Engineer: The site on this dihydrofolate reductase mixes exposed hydrophobic side chains with charged groups and open backbone. How does a 72-residue minibinder cover the greasy parts without leaving the polar ones unpaired?

Target: MIAAVDEEFGFGKDGKIPWHYPEDFKFFKEKTKGHVCVMGRKTFDDLLTYAKGKPVLPGRQCIVVTSTPLELGERPNAMSIREMEEWKYNNVHEVTTVSDALNISRNMPGDVFFIGGERIFASGLNMADCVYLTMIPGKHGCDRFFPHEKLRNSYQIYNKREGGDGLVFHTYVHNIFGSKNPHN

Starting binder: MVYPLPGVSEEELKEQEKQMEEFVKNVDEILKERPELSNTSDKALDALQKALNEKMGGDFSSRGFLREILSQ

This is the structural model for those sequences.
Amino acid sequence: MIAAVDEEFGFGKDGKIPWHYPEDFKFFKEKTKGHVCVMGRKTFDDLLTYAKGKPVLPGRQCIVVTSTPLELGERPNAMSIREMEEWKYNNVHEVTTVSDALNISRNMPGDVFFIGGERIFASGLNMADCVYLTMIPGKHGCDRFFPHEKLRNSYQIYNKREGGDGLVFHTYVHNIFGSKNPHN
Amino acid sequence: MVYPLPGVSEEELKEQEKQMEEFVKNVDEILKERPELSNTSDKALDALQKALNEKMGGDFSSRGFLREILSQ
């Protein structure tokens, strides 16, 4: 799991990230490269806007949990494997549940990252072994919050690293490590 | 300053550290016998996770954390 939060554990305001820290986005890209990213519709729509017509999260598989179809423009009508491989959204998959996202992810290389938003974080915190949480300085008037009480209850700090501009990169790990049969 | 998780007692912190030390010790013991599993490929990490679950008596997902440990 990977997220960035402010001093109130907020991560979004009006469907957007209310800050701009290039070092955090670089960290996100480096950690998720070659892996699977599970996200909600709003998080995908923000990434799509940021991509400005380019591929979304190139070098990653994107699994979008949504009840409504994604509108990704022209799909290849031909059944050619080569045409599907060249389509700019060939790394984007739609499912209706987090359970289905995990099912299809088993056939993909790399680890699974829950990247947001609020429902995806809440679902992932009972499954993730590792949580990368970037601490953003200040209070940004967020209306979407990371479920930090669930994090506190089931996870412990593994590492802290200071970044530039008042950023701190936390790594948390699940408390069940070292326990016999932690989830019978 | 960024806020740590509140409400963790001193006793809980000591228990968490002990559990973490035991986990890392078990990883190191497996890697002494099977050093090829340190290469961080998906196949190696899956095998390391399986060996660790057998050693500790669990069925938990640890591949993300194992990748983090081996990258340091």
């Amino acid at each position: 799991m990977i997220a960035a939060v402010d001093e109130e554990f907020g991560f979004g305001k009006d469907g957007k990230i209310p800050w701009h820290y290039p070092e955090d986005f670089k960290f996100f890209k480096e950690k998720t490269k070659g892996h699977v990213c599970v996200m909600g519709r709003k998080t995908f729509d923000d990434l799509l806007t940021y991509a400005k017509g380019k591929p979304v999260l190139p070098g990653r598989q994107c699994i979008v949990v949504t009840s409504t179809p994604l509108e990704l423009g022209e799909r290849p009508n031909a059944m050619s494997i080569r045409e599907m491989e060249e389509w700019k959204y060939n790394n984007v998959h739609e499912v209706t549940t987090v359970s289905d996202a995990l099912n299809i992810s088993r056939n993909m290389p790399g680890d699974v990252f829950f990247i947001g938003g609020e429902r995806i974080f809440a679902s992932g915190l009972n499954m993730a072994d590792c949580v990368y949480l970037t601490m953003i300085p200040g209070k940004h008037g967020c209306d979407r919050f990371f479920p930090h009480e669930k994090l506190r209850n089931s996870y412990q700090i593994y590492n802290k690293r200071e970044g530039g501009d008042g950023l701190v990169f936390h790594t948390y790990v699940h408390n069940i490590f070292g326990s016999k049969n932690p989830h019978n | 300053m960024v806020y740590p998780l509140p409400g963790v007692s001193e006793e809980e912190l000591k228990e968490q550290e002990k559990q973490m030390e035991e986990f890392v010790k078990n990883v190191d013991e497996i890697l002494k016998e099977r050093p090829e599993l340190s290469n961080t490929s998906d196949k190696a990490l899956d095998a390391l996770q399986k060996a660790l679950n057998e050693k500790m008596g669990g069925d938990f997902s640890s591949r993300g954390f194992l990748r983090e440990i081996l990258s340091q």

Analyst: We can compare variants with the working design, the best so far, which changes only when one improves on it. All structures and binding outcomes here are computed predictions, not measurements.

Engineer: How do Q19N and G64R alter the interaction?

Analyst: They enhance it in the prediction, and both are kept. In helix 1, Q19 only grazes the target, whereas N19 hydrogen-bonds to the target's G178 backbone. In helix 3, R64 retains glycine's backbone bond to target D129 and adds packing on F113 and C130, a salt bridge to D111 and a hydrogen bond to Y132, despite the like-charged K31 nearby. Either substitution could be responsible.

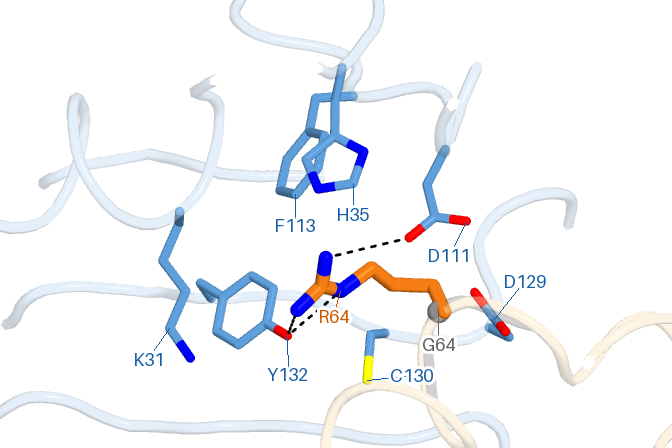
G64R, with the old residue gray, the new one orange and target residues, including D111, F113 and Y132, blue. Each close-up shows one of several predicted models, with close polar atoms joined by dashes; only those that persist from model to model count as bonds in the text.

Engineer: Is the variant with E15I and R67L going to bind worse?

Analyst: Yes, it is predicted to, and its placement is uncertain. E15 lay against target K180, while R67 packed on target H35 and paired with D111. Hydrophobic replacements probably suit these charged surroundings poorly.

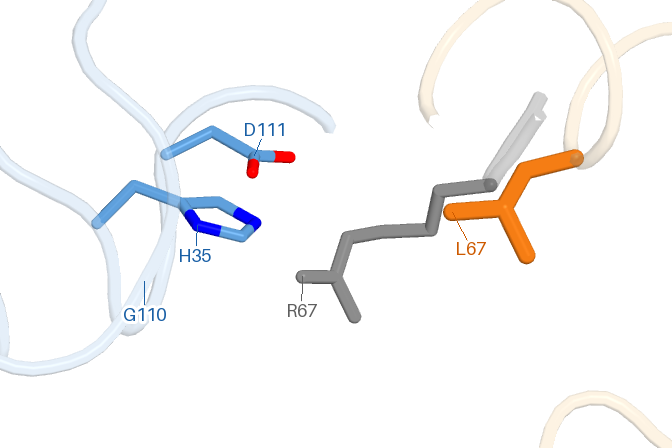
R67L beside target H35, G110 and D111.

Engineer: Are G7D, E12K and M56F harmful or helpful?

Analyst: Neither, by the prediction, so they are not adopted. The binder shifts, and P6, G7 and E12 lose their bonds to target R152, suggesting those are dispensable. Position 56 has no steady contact either way.

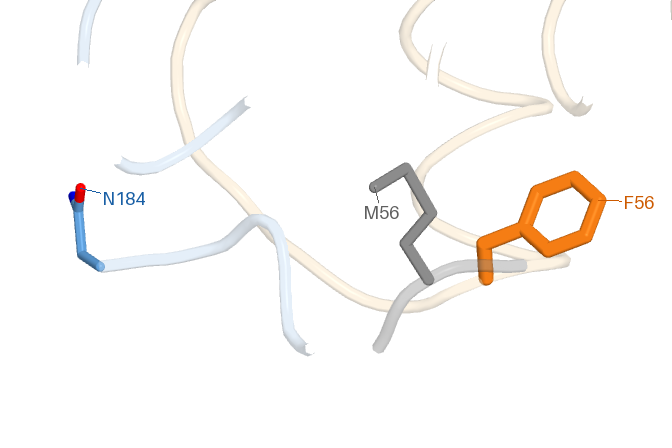
M56F with target N184.

Engineer: What do E17R, M20L and S61K do?

Analyst: Predicted binding improves, and all three join the working design. M20 in helix 1 packed on target Y158 and V173, and branched L20 also reaches Q156 and F177. Fuller coverage of that patch is a plausible cause, since positions 17 and 61 make little contact before or after.

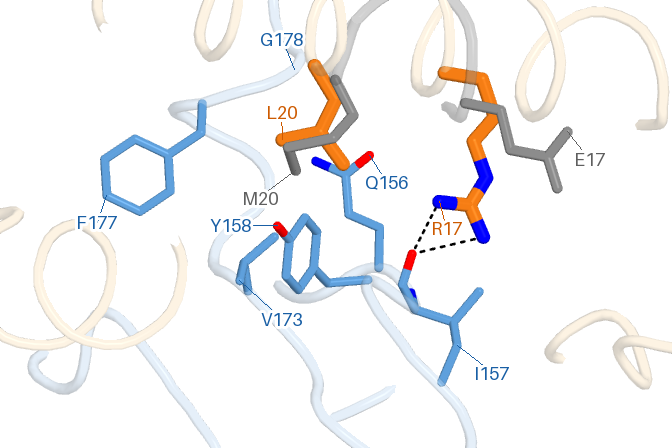
M20L and E17R near target Q156, Y158, V173 and F177.

Engineer: Will D42L with I69F bind worse?

Analyst: Yes, far worse in the model. D42 in helix 2 hydrogen-bonds to the target's G110 backbone, which a leucine side chain cannot do. Position 69 just brushes target Y158 either way, so the lost bond is the visible suspect.

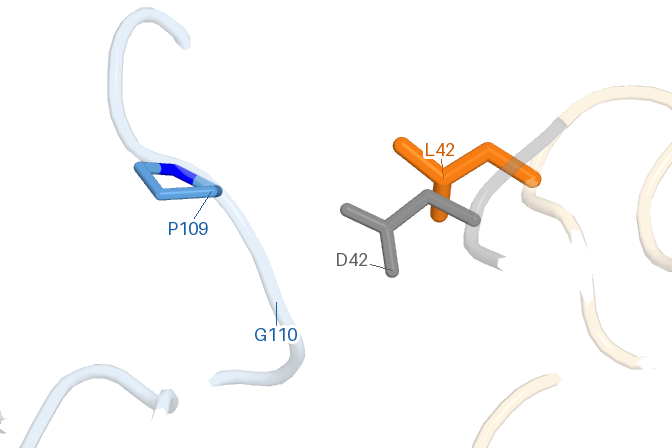
D42L beside target P109 and G110.

Engineer: Do K18A and R63F hurt or help?

Analyst: They are predicted to hurt badly. R63 in helix 3 bonds to the target's G110 backbone and pairs with D111, while phenylalanine keeps only the backbone bond to D129. Position 18 has no steady contact, so I suspect the missing arginine.

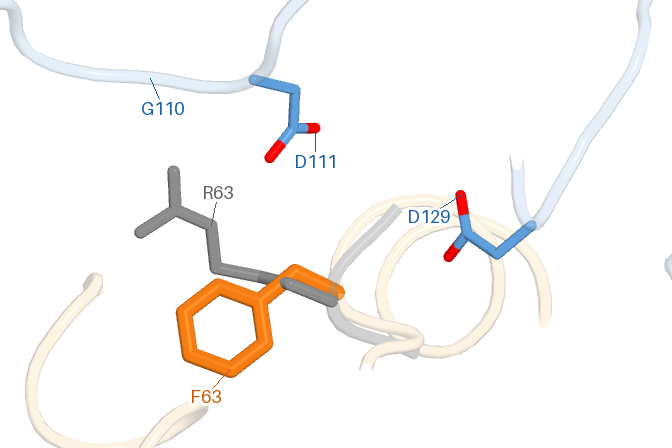
R63F with target G110, D111 and D129.

Engineer: How do Q16N and S62V change the interaction?

Analyst: It is expected to strengthen, and both are carried forward. Q16 merely packed on target Q156, whereas N16 makes a backbone hydrogen bond with it and packs on N175. Loop position 62 stays on target F177, whose ring may prefer valine to serine.

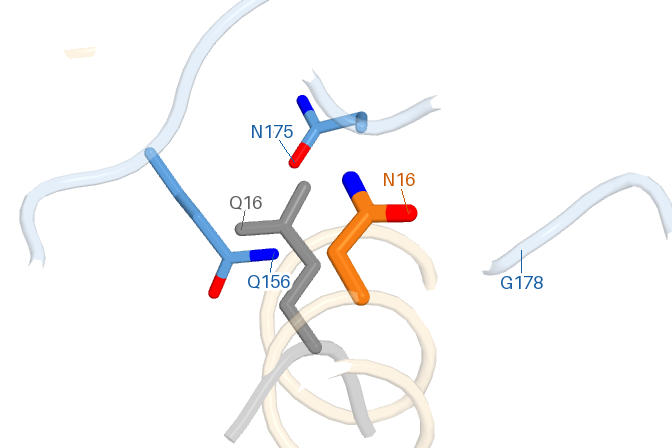
Q16N near target Q156, N175 and G178.

Engineer: Does combining R17T, F65I and Q72F weaken binding?

Analyst: Yes, greatly, according to the prediction. F65 in helix 3 spans target Y158, V173 and F177. Of those, isoleucine reaches only V173, and the binder shifts, perhaps for want of the broad ring. Position 17 remains marginal, but F72 also gives up Q72's packing on Y158.

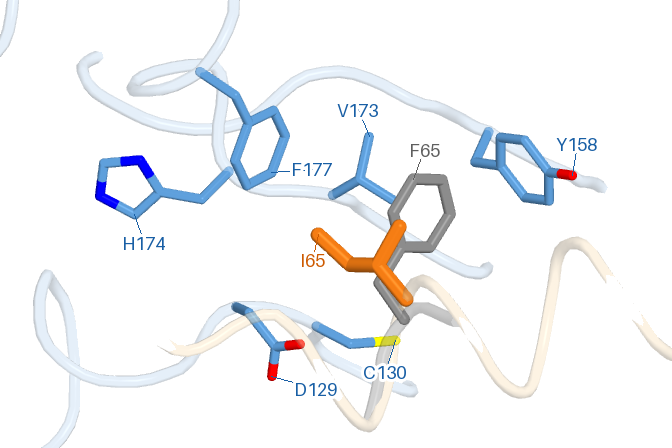
F65I among target D129, Y158, V173 and F177.

Engineer: Are L5F, R64I and E68D harmful or helpful?

Analyst: Very harmful, the model suggests. I64 preserves arginine's packing but loses the bonds to target D111 and Y132, so bulk alone may not suffice. The shorter D68 still pairs with target K31 and bonds to Y132, but leaves T171. F5 has no steady contact, and binder D42 and R63 both release target G110.

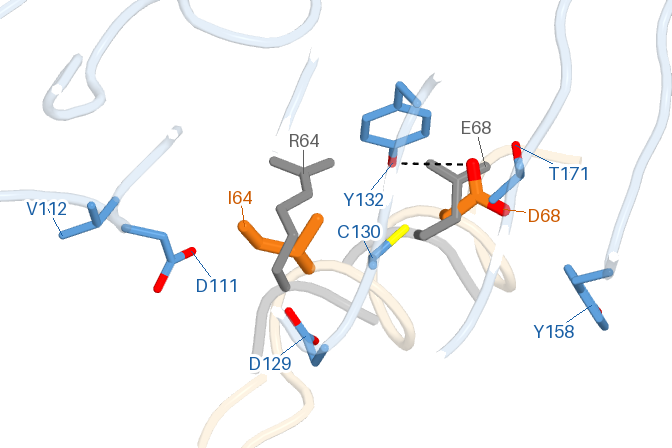
R64I and E68D near target D111, C130, Y132 and T171.

Engineer: What is the effect of P4L, L20M and F60S?

Analyst: Predicted binding falls steeply. Serine gives up the loop residue F60's packing on target I176 and F177, and M20 also loses F177, so uncovering that ring may be the cost. The binder shifts and its N16 loses the bond to target Q156. Position 4 stays out of contact.

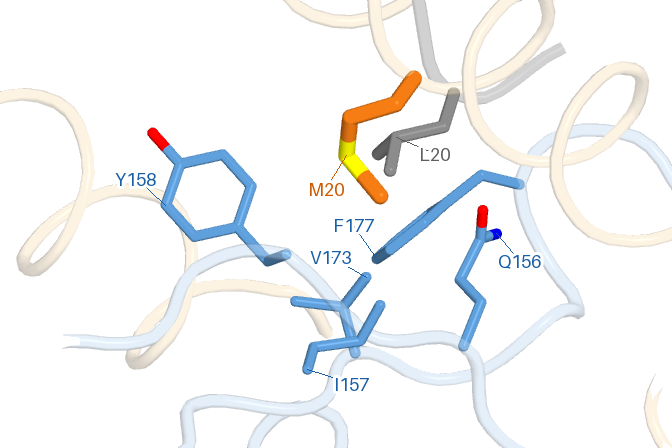
L20M near target Q156, Y158, V173 and F177.

Engineer: Is N16V with E68Q going to bind worse?

Analyst: Yes, much worse by prediction, with no reliable placement. Neutral glutamine cannot reproduce E68's salt bridge to target K31, and valine replaces the asparagine fitted against target Q156 and N175. Either could matter.

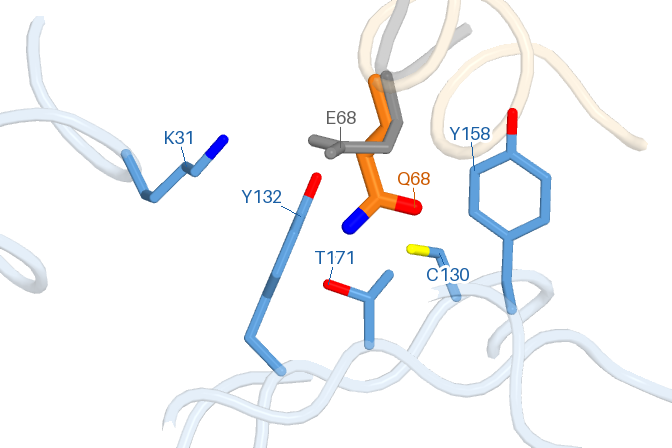
E68Q laid onto the earlier design's pose, near target K31 and Y132.

Engineer: Is N19Q alone harmful or helpful?

Analyst: Strongly harmful in the prediction. N19 packs on target F177 and G178, but glutamine, one methylene longer, touches K180 instead. The binder shifts, pulling its N16 off target Q156 and N175. This isolates position 19, where the shorter amide seems to fit better.

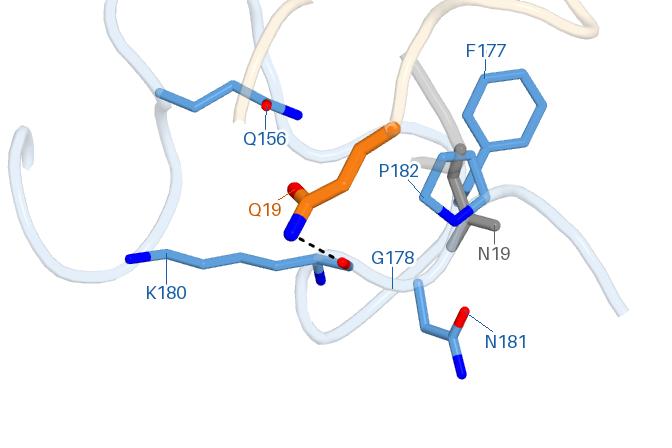
N19Q with target F177, G178 and K180.

Engineer: How do P6I, F23I and D59G affect the interaction?

Analyst: They sharply diminish it in the model. I23 still packs on target F177 as F23 did, position 6 stays marginal and position 59 has no steady contact. The binder shifts and its N16 loses its contacts, but the cause is unclear.

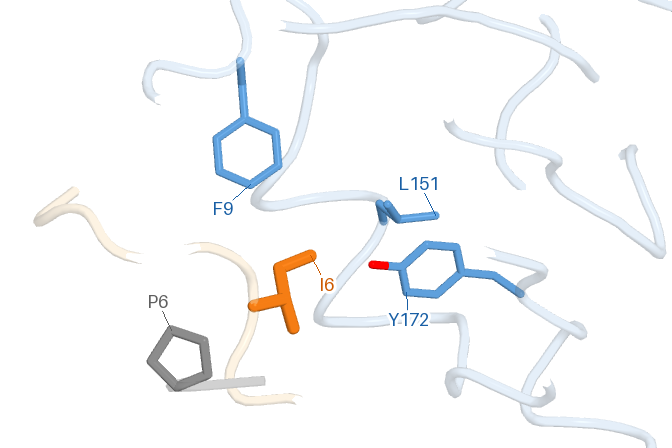
P6I near target F9, L151 and Y172, with the old binder laid onto the new pose.

Engineer: Will M1S, D59N and E68R together bind worse?

Analyst: Yes, a large loss is predicted, with no dependable binding position. Neither M1 nor D59 had a steady contact, while E68R reverses the charge facing target K31, so repulsion is a reasonable guess.

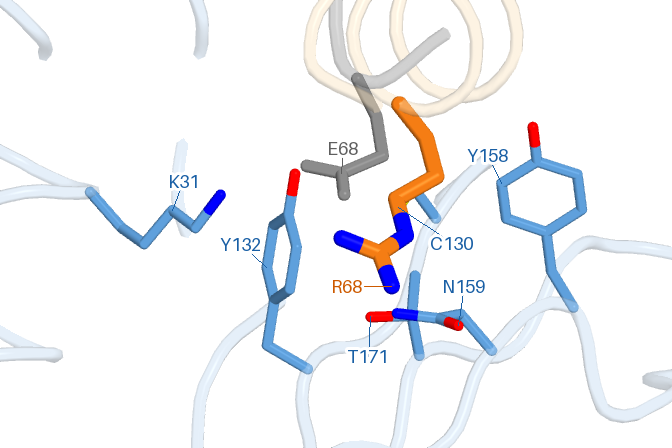
E68R laid onto the earlier design's pose, near target K31, Y132 and Y158.

Engineer: Does P6T hurt or help?

Analyst: Neither, as modelled, so proline stays. It only skims target R152 and threonine makes no lasting contact, so this loop position seems to contribute little.

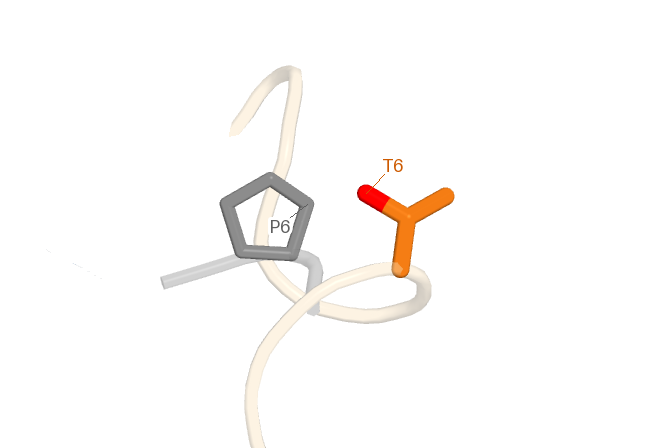
P6T, with the old binder laid onto the new pose and no target residue close enough to draw.

Engineer: What do L5F and L20V do to the interaction?

Analyst: They are predicted to weaken it. The smaller V20 touches target Y158 and F177 but loses leucine's packing on Q156 and V173. The binder shifts, and its N16 and F60 lose contacts. F5 again has no steady partner, so valine's short reach is the likelier cause.

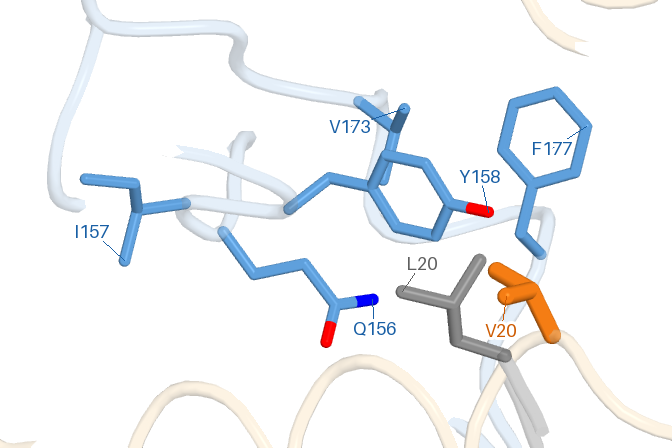
L20V near target Q156, Y158, V173 and F177.

Engineer: Is M1W with R17F going to bind worse?

Analyst: Yes, the prediction is worse. W1 gains a backbone hydrogen bond with target K160, and position 17 still only grazes target Q156. Binder N16 comes off target N175, but the contacts offer no clear explanation.

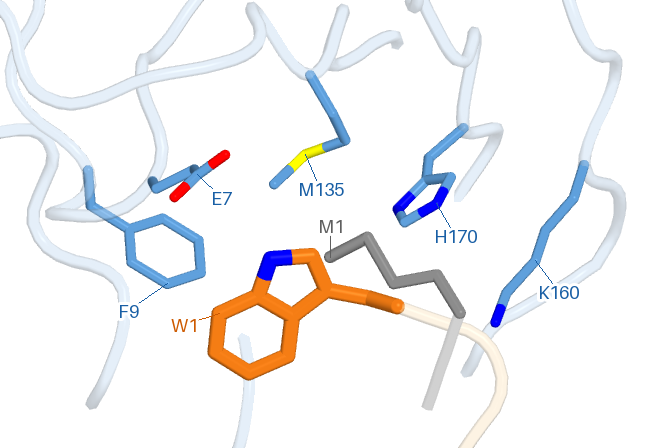
M1W near target F9, M135, K160 and H170.

Engineer: Is V24L harmful or helpful?

Analyst: Helpful, in the prediction, and it is kept. Both side chains in helix 1 only brush target Y158, and binder E68 even loses its packing on target T171, so the contacts don't explain the gain.

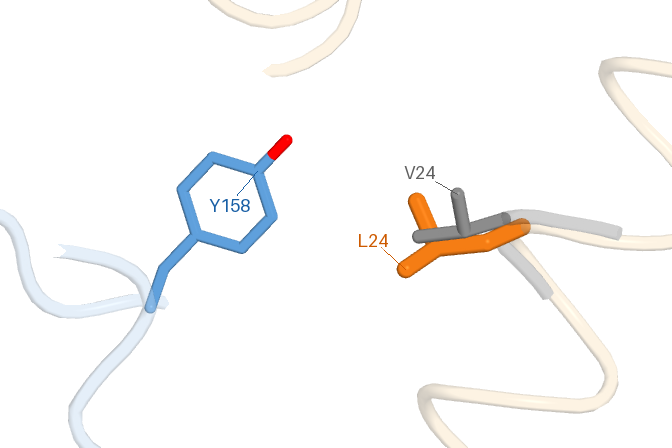
V24L beside target Y158.

Engineer: Which design comes out best?

Analyst: That one, carrying Q16N, E17R, Q19N, M20L, V24L, S61K, S62V and G64R. It is predicted to bind far better than the start, with a confidently modelled interface.

Final binder: MVYPLPGVSEEELKENRKNLEEFLKNVDEILKERPELSNTSDKALDALQKALNEKMGGDFKVRRFLREILSQ

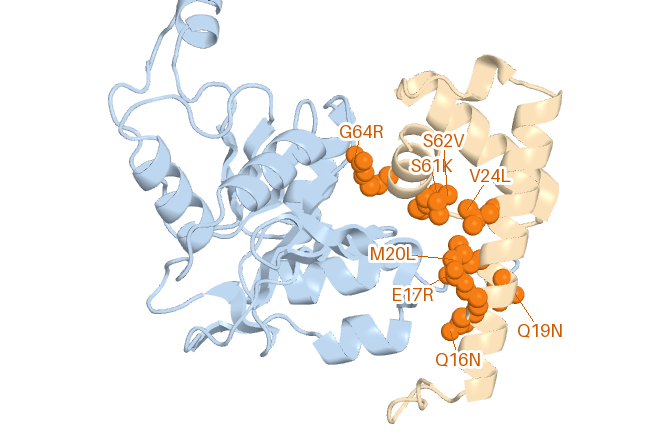
The final complex, with the target pale blue, the binder pale orange and side chains that differ from the start as orange spheres.

Engineer: So what does this target want from a binder?

Analyst: The predictions favor hydrophobic cover over the target's F177 and nearby V173 and Y158, supplied by binder L20, F23, F60, V62 and F65. Alongside it they favor asparagine at binder position 19, against target G178, and at 16, against Q156 and N175, plus leucine at 24.

On the polar side, they favor binder arginines at 63, 64 and 67 around target D111, glutamate at 68 facing target K31 and Y132, and aspartate at 42 for the target's G110 backbone. The start of helix 3 also bonds through its backbone to target D129.

They argue against lengthening N19, shrinking L20, F60 or F65, swapping those charged residues for hydrophobic ones, or removing E68's negative charge. Most of this is inferred from grouped substitutions, and only the preferences at 19 and 24 are shown in isolation.